A tyrosine on a helix near the end of the target, a BrnT family toxin from Sphaerochaeta, was the landmark of this binding site. The starting nanobody gathered its CDR2 loop around that ring, while CDR1 and CDR3 lay along a neighbouring strand.

Target sequence: MYTWDPEKSKKNKKKHGFSFEDIADVFDDPNLLDWADWEHSTLEETRYQCIGRHGIYLVIMIAYTDRNGVIRIISAREASPREKKAYYEYEEKRR

Starting nanobody: QVQLQESGGGLVQAGGSLRLSCAASGNTFSRYTMGWYRQAPGKEREFVAAINRNGIAAYADSVKGRFTISRDNAKNTVYLQMNSLKPEDTAVYYCASGLRMYWGQGTQVTVSS

The predicted pose of the binder on its target:
Amino acid sequence: MYTWDPEKSKKNKKKHGFSFEDIADVFDDPNLLDWADWEHSTLEETRYQCIGRHGIYLVIMIAYTDRNGVIRIISAREASPREKKAYYEYEEKRR
Amino acid sequence: QVQLQESGGGLVQAGGSLRLSCAASGNTFSRYTMGWYRQAPGKEREFVAAINRNGIAAYADSVKGRFTISRDNAKNTVYLQMNSLKPEDTAVYYCASGLRMYWGQGTQVTVSS
């Protein structure tokens, strides 16, 4: 279901403290917020971004593509302060 | 590229109702988080409502119980049903994708007393 470049996952762990394996459970967040990333999309492949929780304390932004349910993780980082605020506001105000 | 086009705004008396629509072009609409924001003259744009791909809706406190966000993925459309409208709801309403990432042109809602 998930794929990625192993070298990018290693670099991500060194840079941000987690590999793509570590944070793939973000996609299971029922409160996941996602959208198309038109700046980085091509005619052949739409790129997406999402924000969601990993565990109790982390909110993660993931850049990915999706072909027929096969998600390719491109990058992952802790959400910015602005992105966290948007996620927490959504989470607080949901029903 | 996604285009977002709002419709359904207008002039309505306090206590009335309006239904805003936002048509989205593009692929995979059913996956997107969609939302409504509004901006009154002289104020910052504020969150009104959002709905994620699982259909979980969130609302600003000022509109809870009066506004309902919904989506029709077959039509690539998100709706905002606005009931019990107040003069304070007067604003330009914007459809948004991805929590302020992409915006429509806006539709004016004016609620007279």

All structures, and every verdict on whether an edit helped or hurt binding, were computed rather than measured. Residues are numbered sequentially along each chain, without an antibody numbering scheme. Each variant was made from the best design so far, called the parent.

## Variant 1: T33K/G98L

Placed in the starting design, T33K/G98L shifted predicted binding sharply for the worse. In CDR1, T33 had rested against target L33 and hydrogen-bonded to the backbone of target D34, while G98 in CDR3 grazed target D34 and W35. The variant had no reliable modelled pose. Both edits added bulk close to the target strand, so crowding was a plausible cause, though neither could be singled out.

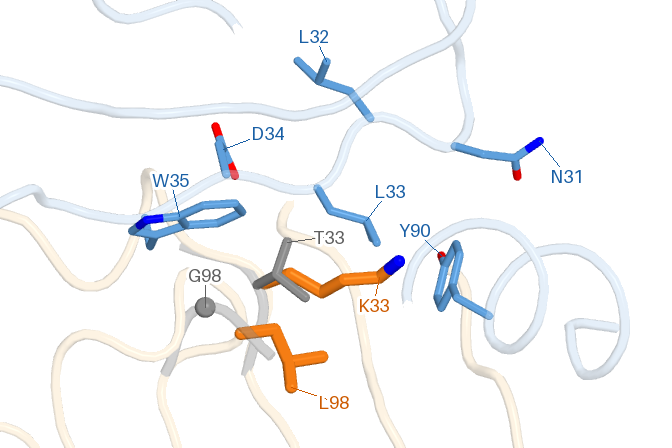
T33K/G98L laid onto the parent's pose near target L33, D34 and W35, with old side chains in gray, new ones in orange and target residues in blue. These views use one predicted model apiece and draw its polar contacts as dashes; a bond that most other predictions lack is treated as absent in the text.

## Variant 2: R53K/L99F

Relative to the parent, R53K/L99F was predicted to strongly disfavor complex formation. R53 in CDR2 had formed a salt bridge with target D34, and L99 in CDR3 had leaned on target L33 and A86. Lysine keeps the charge but lacks arginine's broad hydrogen-bonding head, and phenylalanine is larger and stiffer than leucine. Either could have spoiled the fit, but no trustworthy structure emerged to show how.

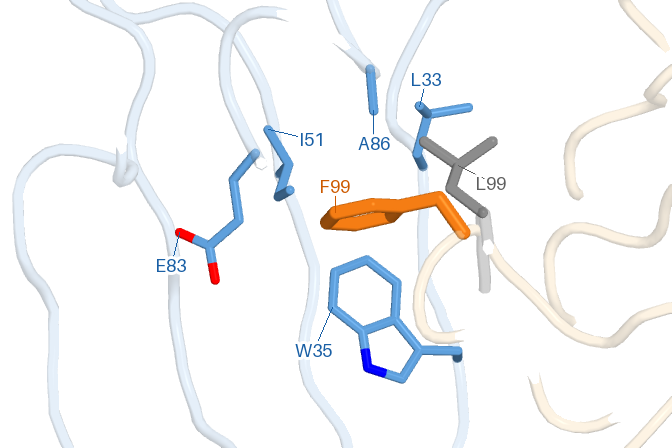
L99F beside target L33, W35, I51, E83 and A86.

## Variant 3: I56W

The predicted change in binding for I56W was a decrease. In CDR2, I56 had nestled against target P30 and R94, with its backbone hydrogen-bonded to the landmark tyrosine, target Y90. The variant could not be placed with confidence, but this lone edit suggested that an indole was too large for the spot. The starting design remained the parent.

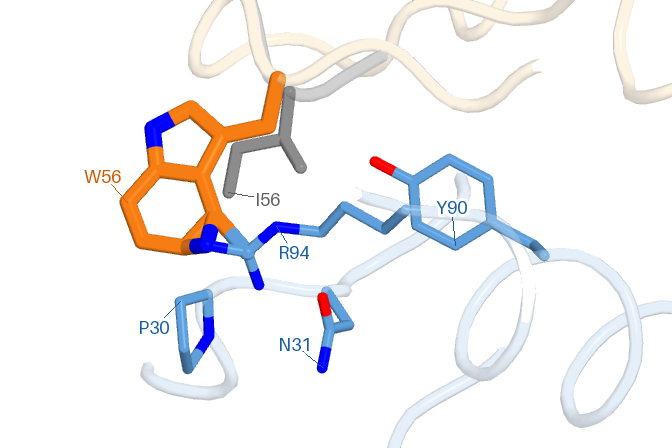
I56W with target P30, N31, Y90 and R94.

## Variant 4: Y32M

The Y32M variant was predicted to bind more strongly than the parent. The CDR1 tyrosine had lain against target W35, A36 and Y48, whereas methionine only brushed target D34 and A36. Binder Q1 also lost its contact with target W38, and binder T28 its hydrogen bond to target Y48. A flexible side chain may have let the loop settle more comfortably, but the contacts did not explain the gain. Y32M was carried forward.

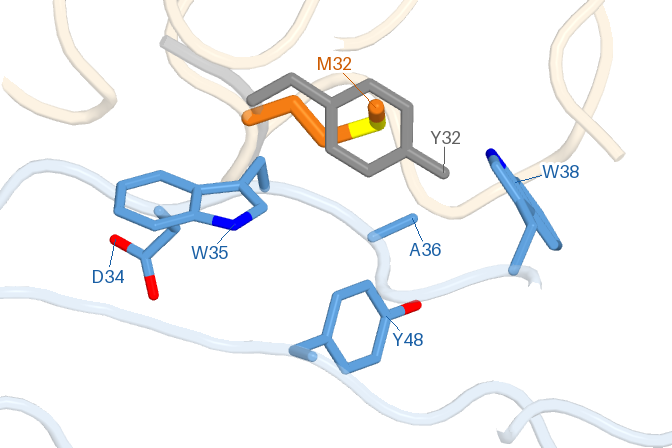
Y32M near target D34, W35, A36, W38 and Y48.

## Variant 5: I56F/A58G

Introducing I56F/A58G into the new parent moved modelled binding far in the unfavorable direction. These CDR2 residues had covered adjoining patches, I56 on target P30 and R94, and A58 on target Y90, K93 and R94. No dependable pose was found. The ring may have crowded the first patch, while glycine removed a methyl group from the second and may have loosened the backbone.

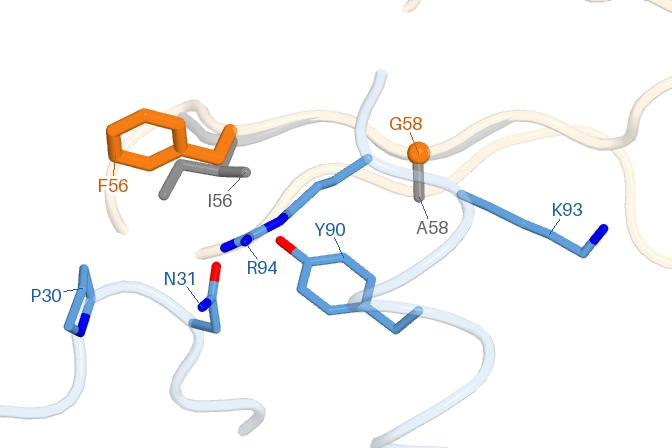
I56F/A58G laid onto the parent's pose beside target P30, Y90, K93 and R94.

## Variant 6: T33I/I56L

Compared with the parent, T33I/I56L made predicted complex formation much less favorable. Isoleucine replaced the hydroxyl of binder T33 with a larger hydrocarbon group beside the backbone of target D34. Leucine moved the branch point of the side chain that had fitted against target P30 and R94. The new arrangement was uncertain, but at least one of these positions seemed sensitive to modest changes in shape.

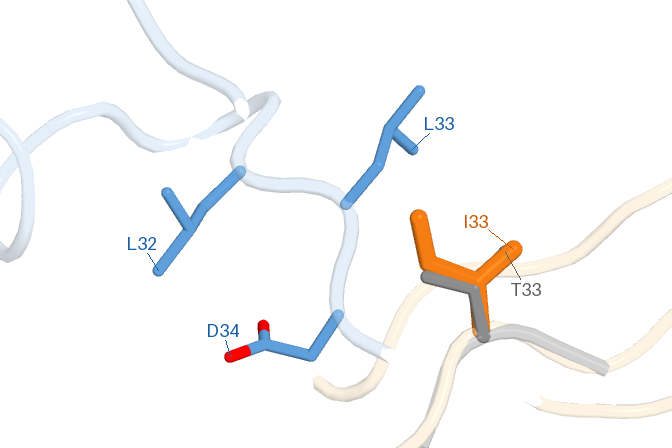
T33I superimposed on the parent's pose, with target L32, L33 and D34.

## Variant 7: R53P/I56Y/L99F

For R53P/I56Y/L99F, the computed result was a large drop in binding. Proline could not reproduce the salt bridge from binder R53 to target D34, and it restricts the backbone. The other edits put rings where aliphatic side chains had met the target, at P30 and R94 for binder I56 and at A86 for binder L99. With several plausible faults and no credible pose, the blame could not be divided.

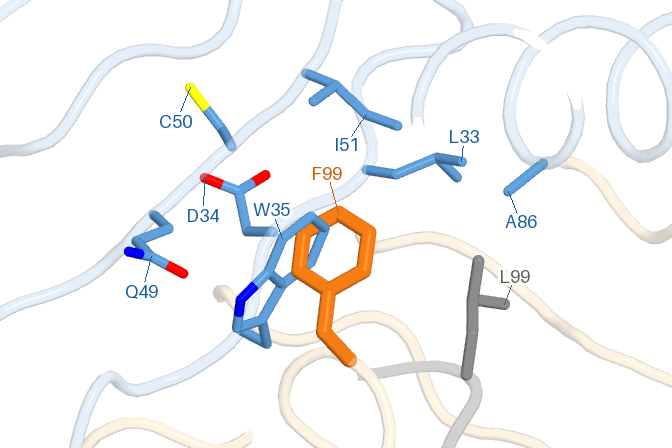
L99F laid onto the parent's pose among target L33, W35, I51 and A86.

## Variant 8: A50S/Y59W

The A50S/Y59W variant was expected to bind far less strongly than the parent. In CDR2, A50 had lightly touched target Y90, and Y59 had shared a backbone hydrogen bond with target K93. Serine may have placed a hydroxyl where it lacked a partner, or tryptophan may have disturbed the backbone pairing. The modelled complex was too uncertain to tell, and the Y32M design stayed the parent.

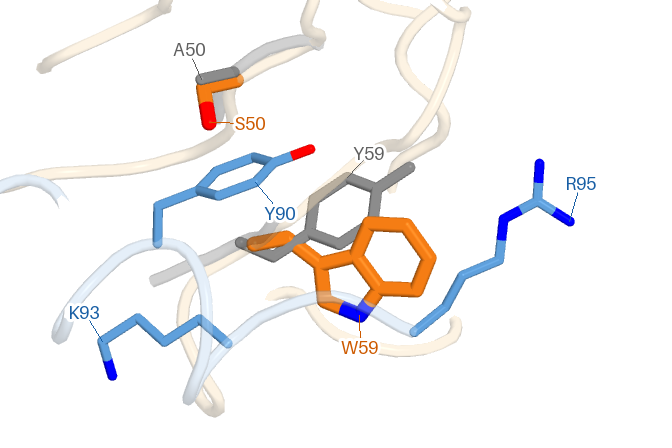
A50S/Y59W with target Y90, K93 and R95.

## Variant 9: T28I/A57D

Added to the parent, T28I/A57D shifted predicted binding favorably. In CDR1, T28 had touched only target Y48, while isoleucine spread across target A36, W38, T46 and Y48, a largely nonpolar patch suited to a branched hydrocarbon.

In CDR2, A57 had merely skimmed the target's positively charged tail. Aspartate settled against target R95, with both a salt bridge and a backbone hydrogen bond. Each edit offered a reasonable source of the gain, and they were kept together.

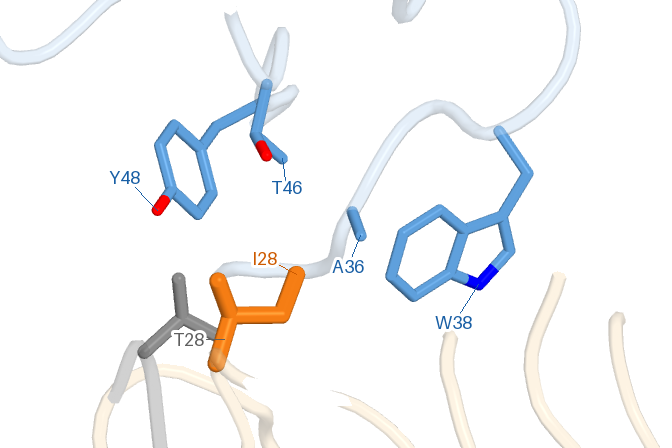
T28I beside target A36, W38, T46 and Y48.

## Variant 10: S97E/Y102W

Relative to the parent, S97E/Y102W was predicted to favor complex formation. In CDR3, S97 had made no lasting contact, but the longer glutamate reached target W35 and hydrogen-bonded to the backbone of target A36. Binder W102 lay against target W38, as the tyrosine had. Elsewhere, binder R53 gained a hydrogen bond to target Y64 and gave up packing against target D34, while keeping that salt bridge. Glutamate's reach was an appealing explanation, although it was not tested alone. Both edits joined the parent.

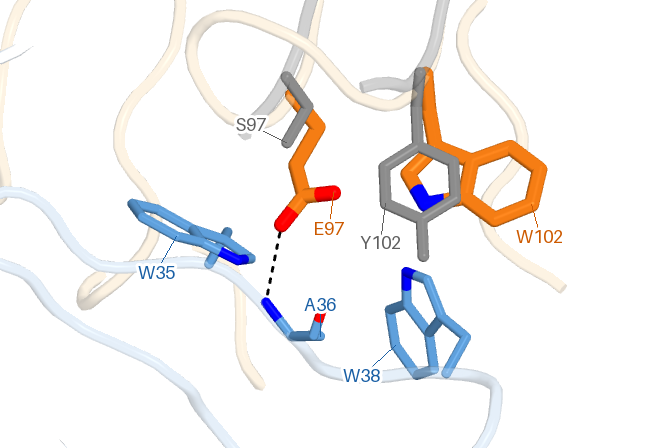
S97E/Y102W with target W35, A36 and W38.

## Variant 11: N52L/L99R/R100S

The predicted effect of N52L/L99R/R100S was a steep decrease in binding. In CDR2, N52 had hydrogen-bonded to target Y90 and to the backbone of target P30 and L32, a network that leucine's side chain cannot make. In CDR3, L99 had grazed target L33 and A86, and R100 target W35. No reliable pose resulted. Losing the asparagine's bonds was a likely cost, as was bringing a charge to nonpolar surface at binder position 99.

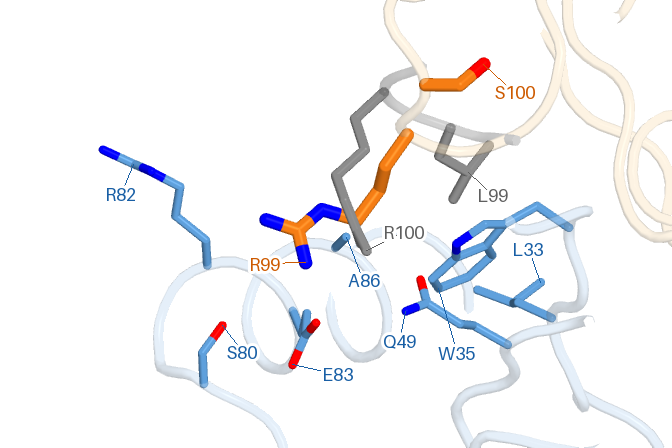
L99R/R100S laid onto the parent's pose near target L33, W35, R82, E83 and A86.

## Variant 12: R53Y/A58E

In the models, the R53Y/A58E variant bound much more weakly than the parent. Tyrosine removed the charge that had paired binder R53 with target D34. Glutamate put a long, charged side chain where the methyl of binder A58 had sat against target Y90 and K93. The nearby lysine might seem an inviting partner, but there may have been too little room. Without a convincing pose, both edits remained suspects.

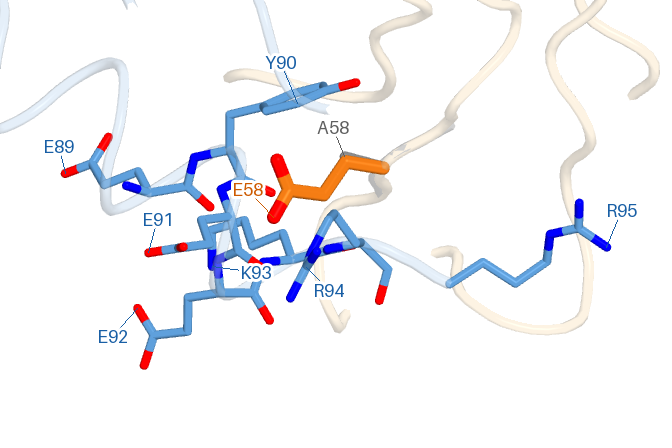
A58E superimposed on the parent's pose beside target Y90, K93, R94 and R95.

## Variant 13: T33V/L99I/R100D

Placing T33V/L99I/R100D in the parent changed predicted binding for the better. Valine, about the size of threonine, gave up the hydroxyl's hydrogen bond but preserved the backbone pairing with target D34 and packed against target L33. That suggested size mattered more than polarity here, consistent with the earlier lysine and isoleucine variants.

Where binder L99 had made only glancing contact, isoleucine fitted against target W35, E83 and A86. Binder position 100 traded a faint touch on target W35 for one on target R82, whose charge may have suited aspartate, though no salt bridge appeared. All three edits were carried forward, their separate contributions unknown.

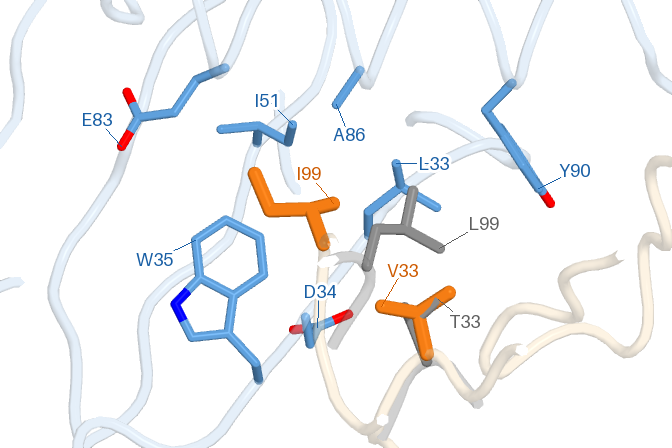
L99I and T33V with target L33, D34, W35, E83 and A86.

## Variant 14: R53Y/E97D/I99V

Against this parent, R53Y/E97D/I99V was computed to disfavor complex formation heavily. Binder Y53 made no steady contact, abandoning arginine's links to target D34 and Y64. The other edits each removed a carbon from CDR3: D97 lost the bond to target A36 and only brushed target W35, while V99 retained W35 but no longer reached target E83 or A86.

Binder R31 gained a salt bridge with target D34 but stopped packing against target D66, and binder M101 came away from target W35. Lost charge and shortened reach could both have contributed.

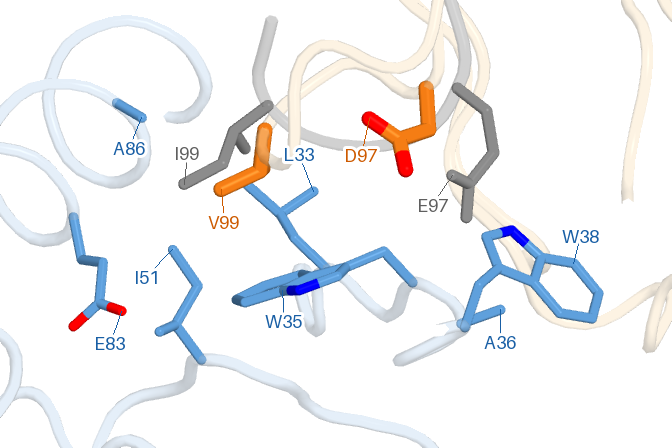
E97D/I99V near target W35, A36, E83 and A86.

## Variant 15: A58N

For A58N alone, the modelled change in binding was a large decrease. Locally, asparagine looked attractive: it kept alanine's contacts with target Y90 and K93, reached target R94 and hydrogen-bonded to the backbone of Y90. However, binder D57 lost its salt bridge to target R95, and neither it nor binder Y59 packed against that residue any longer. The larger side chain apparently won its contacts at the expense of its neighbours' hold on the tail.

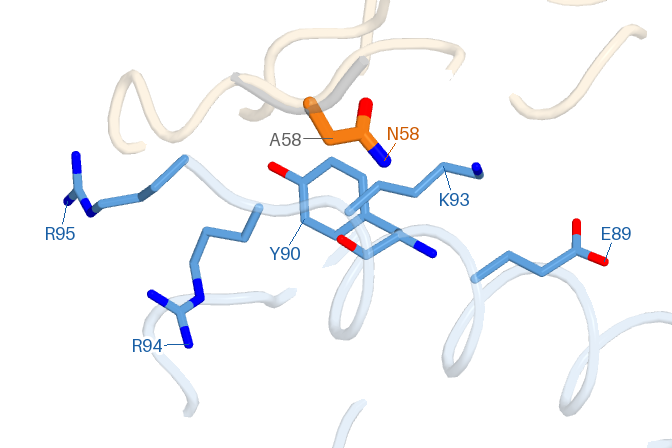
A58N with target E89, Y90, K93, R94 and R95.

## Variant 16: V33T/A58N

The V33T/A58N variant was predicted to bind far less strongly than the parent. Threonine regained its extra hydrogen bond to the backbone of target D34, and asparagine made the same contacts as before. Binder D57 again lost its packing and salt bridge with target R95, and this time binder Y59 lost its backbone bond to target K93. Given the previous variant, A58N was the likely cause, and the restored hydroxyl did not compensate.

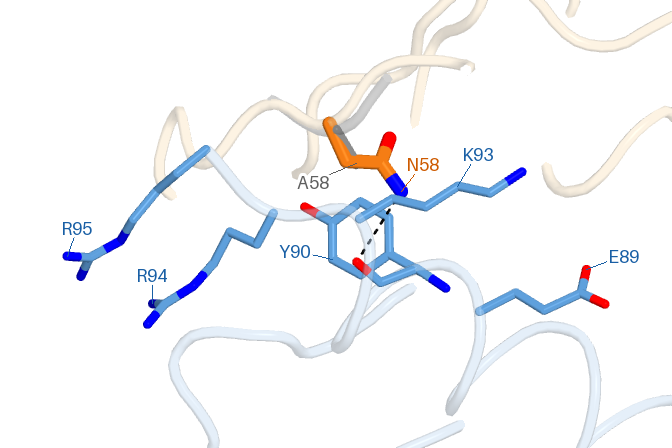
A58N beside target Y90, K93, R94 and R95.

## Variant 17: M32F/Y59T

Introduced into the parent, M32F/Y59T shifted predicted binding unfavorably. Phenylalanine covered target W35, A36, W38 and Y48, where methionine had made only light contact. Binder R31 gained contact with target D34, but binder E97 came off target W35. Threonine kept the backbone bond to target K93 while losing tyrosine's packing against target R95. That loss may have mattered, or a ring at binder position 32 may have been a liability, as Y32M had suggested. Neither edit was kept.

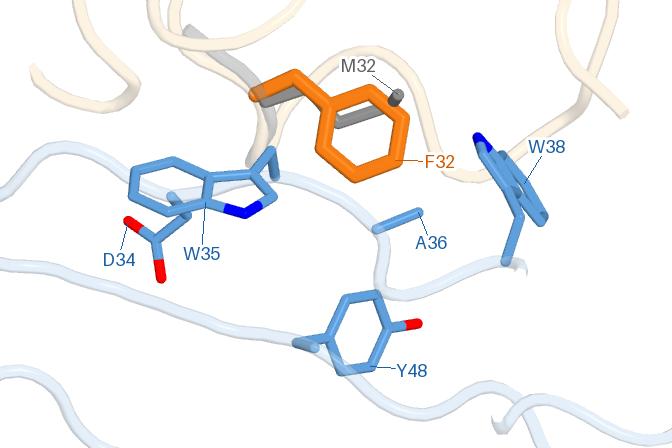
M32F with target D34, W35, A36, W38 and Y48.

## What the predictions favored

The best design was variant 13, which carried T28I/Y32M/T33V/A57D/S97E/L99I/R100D/Y102W. It was predicted to bind far better than the start, with a confidently modelled interface.

Final nanobody: QVQLQESGGGLVQAGGSLRLSCAASGNIFSRMVMGWYRQAPGKEREFVAAINRNGIDAYADSVKGRFTISRDNAKNTVYLQMNSLKPEDTAVYYCAEGIDMWWGQGTQVTVSS

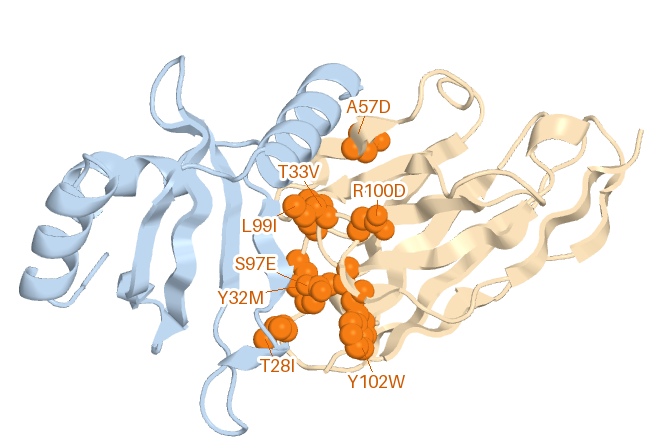
The whole final complex, with the target in pale blue, the binder in pale orange and side chains that differ from the start as orange spheres.

Around target Y90 and the basic tail, the predictions favored a closely fitted CDR2: a hydrogen-bonding asparagine at 52, isoleucine at 56 and small alanines at 50 and 58. The best design held target R95 with an acidic residue at 57 and tyrosine at 59, and used arginines at 53 and 31 to pair with target D34 and D66, respectively.

Along the target strand, they favored a branched hydrophobic residue at binder position 28, methionine over tyrosine at 32, and a compact residue at 33 that preserved backbone pairing with target D34. In CDR3, they preferred designs with enough reach, with glutamate at 97 for the backbone of target A36 and isoleucine at 99 for the surface formed by target W35, E83 and A86.

The clearest things to avoid were extra bulk at binder positions 56 and 58, each tested alone. Replacing binder N52 or R53, or putting a ring or a positive charge at 99, also looked unfavorable, though only in combination with other edits. Above all, the predictions favored side chains that left their neighbours' hold on the target's tail intact, even when a larger one offered more contacts of its own.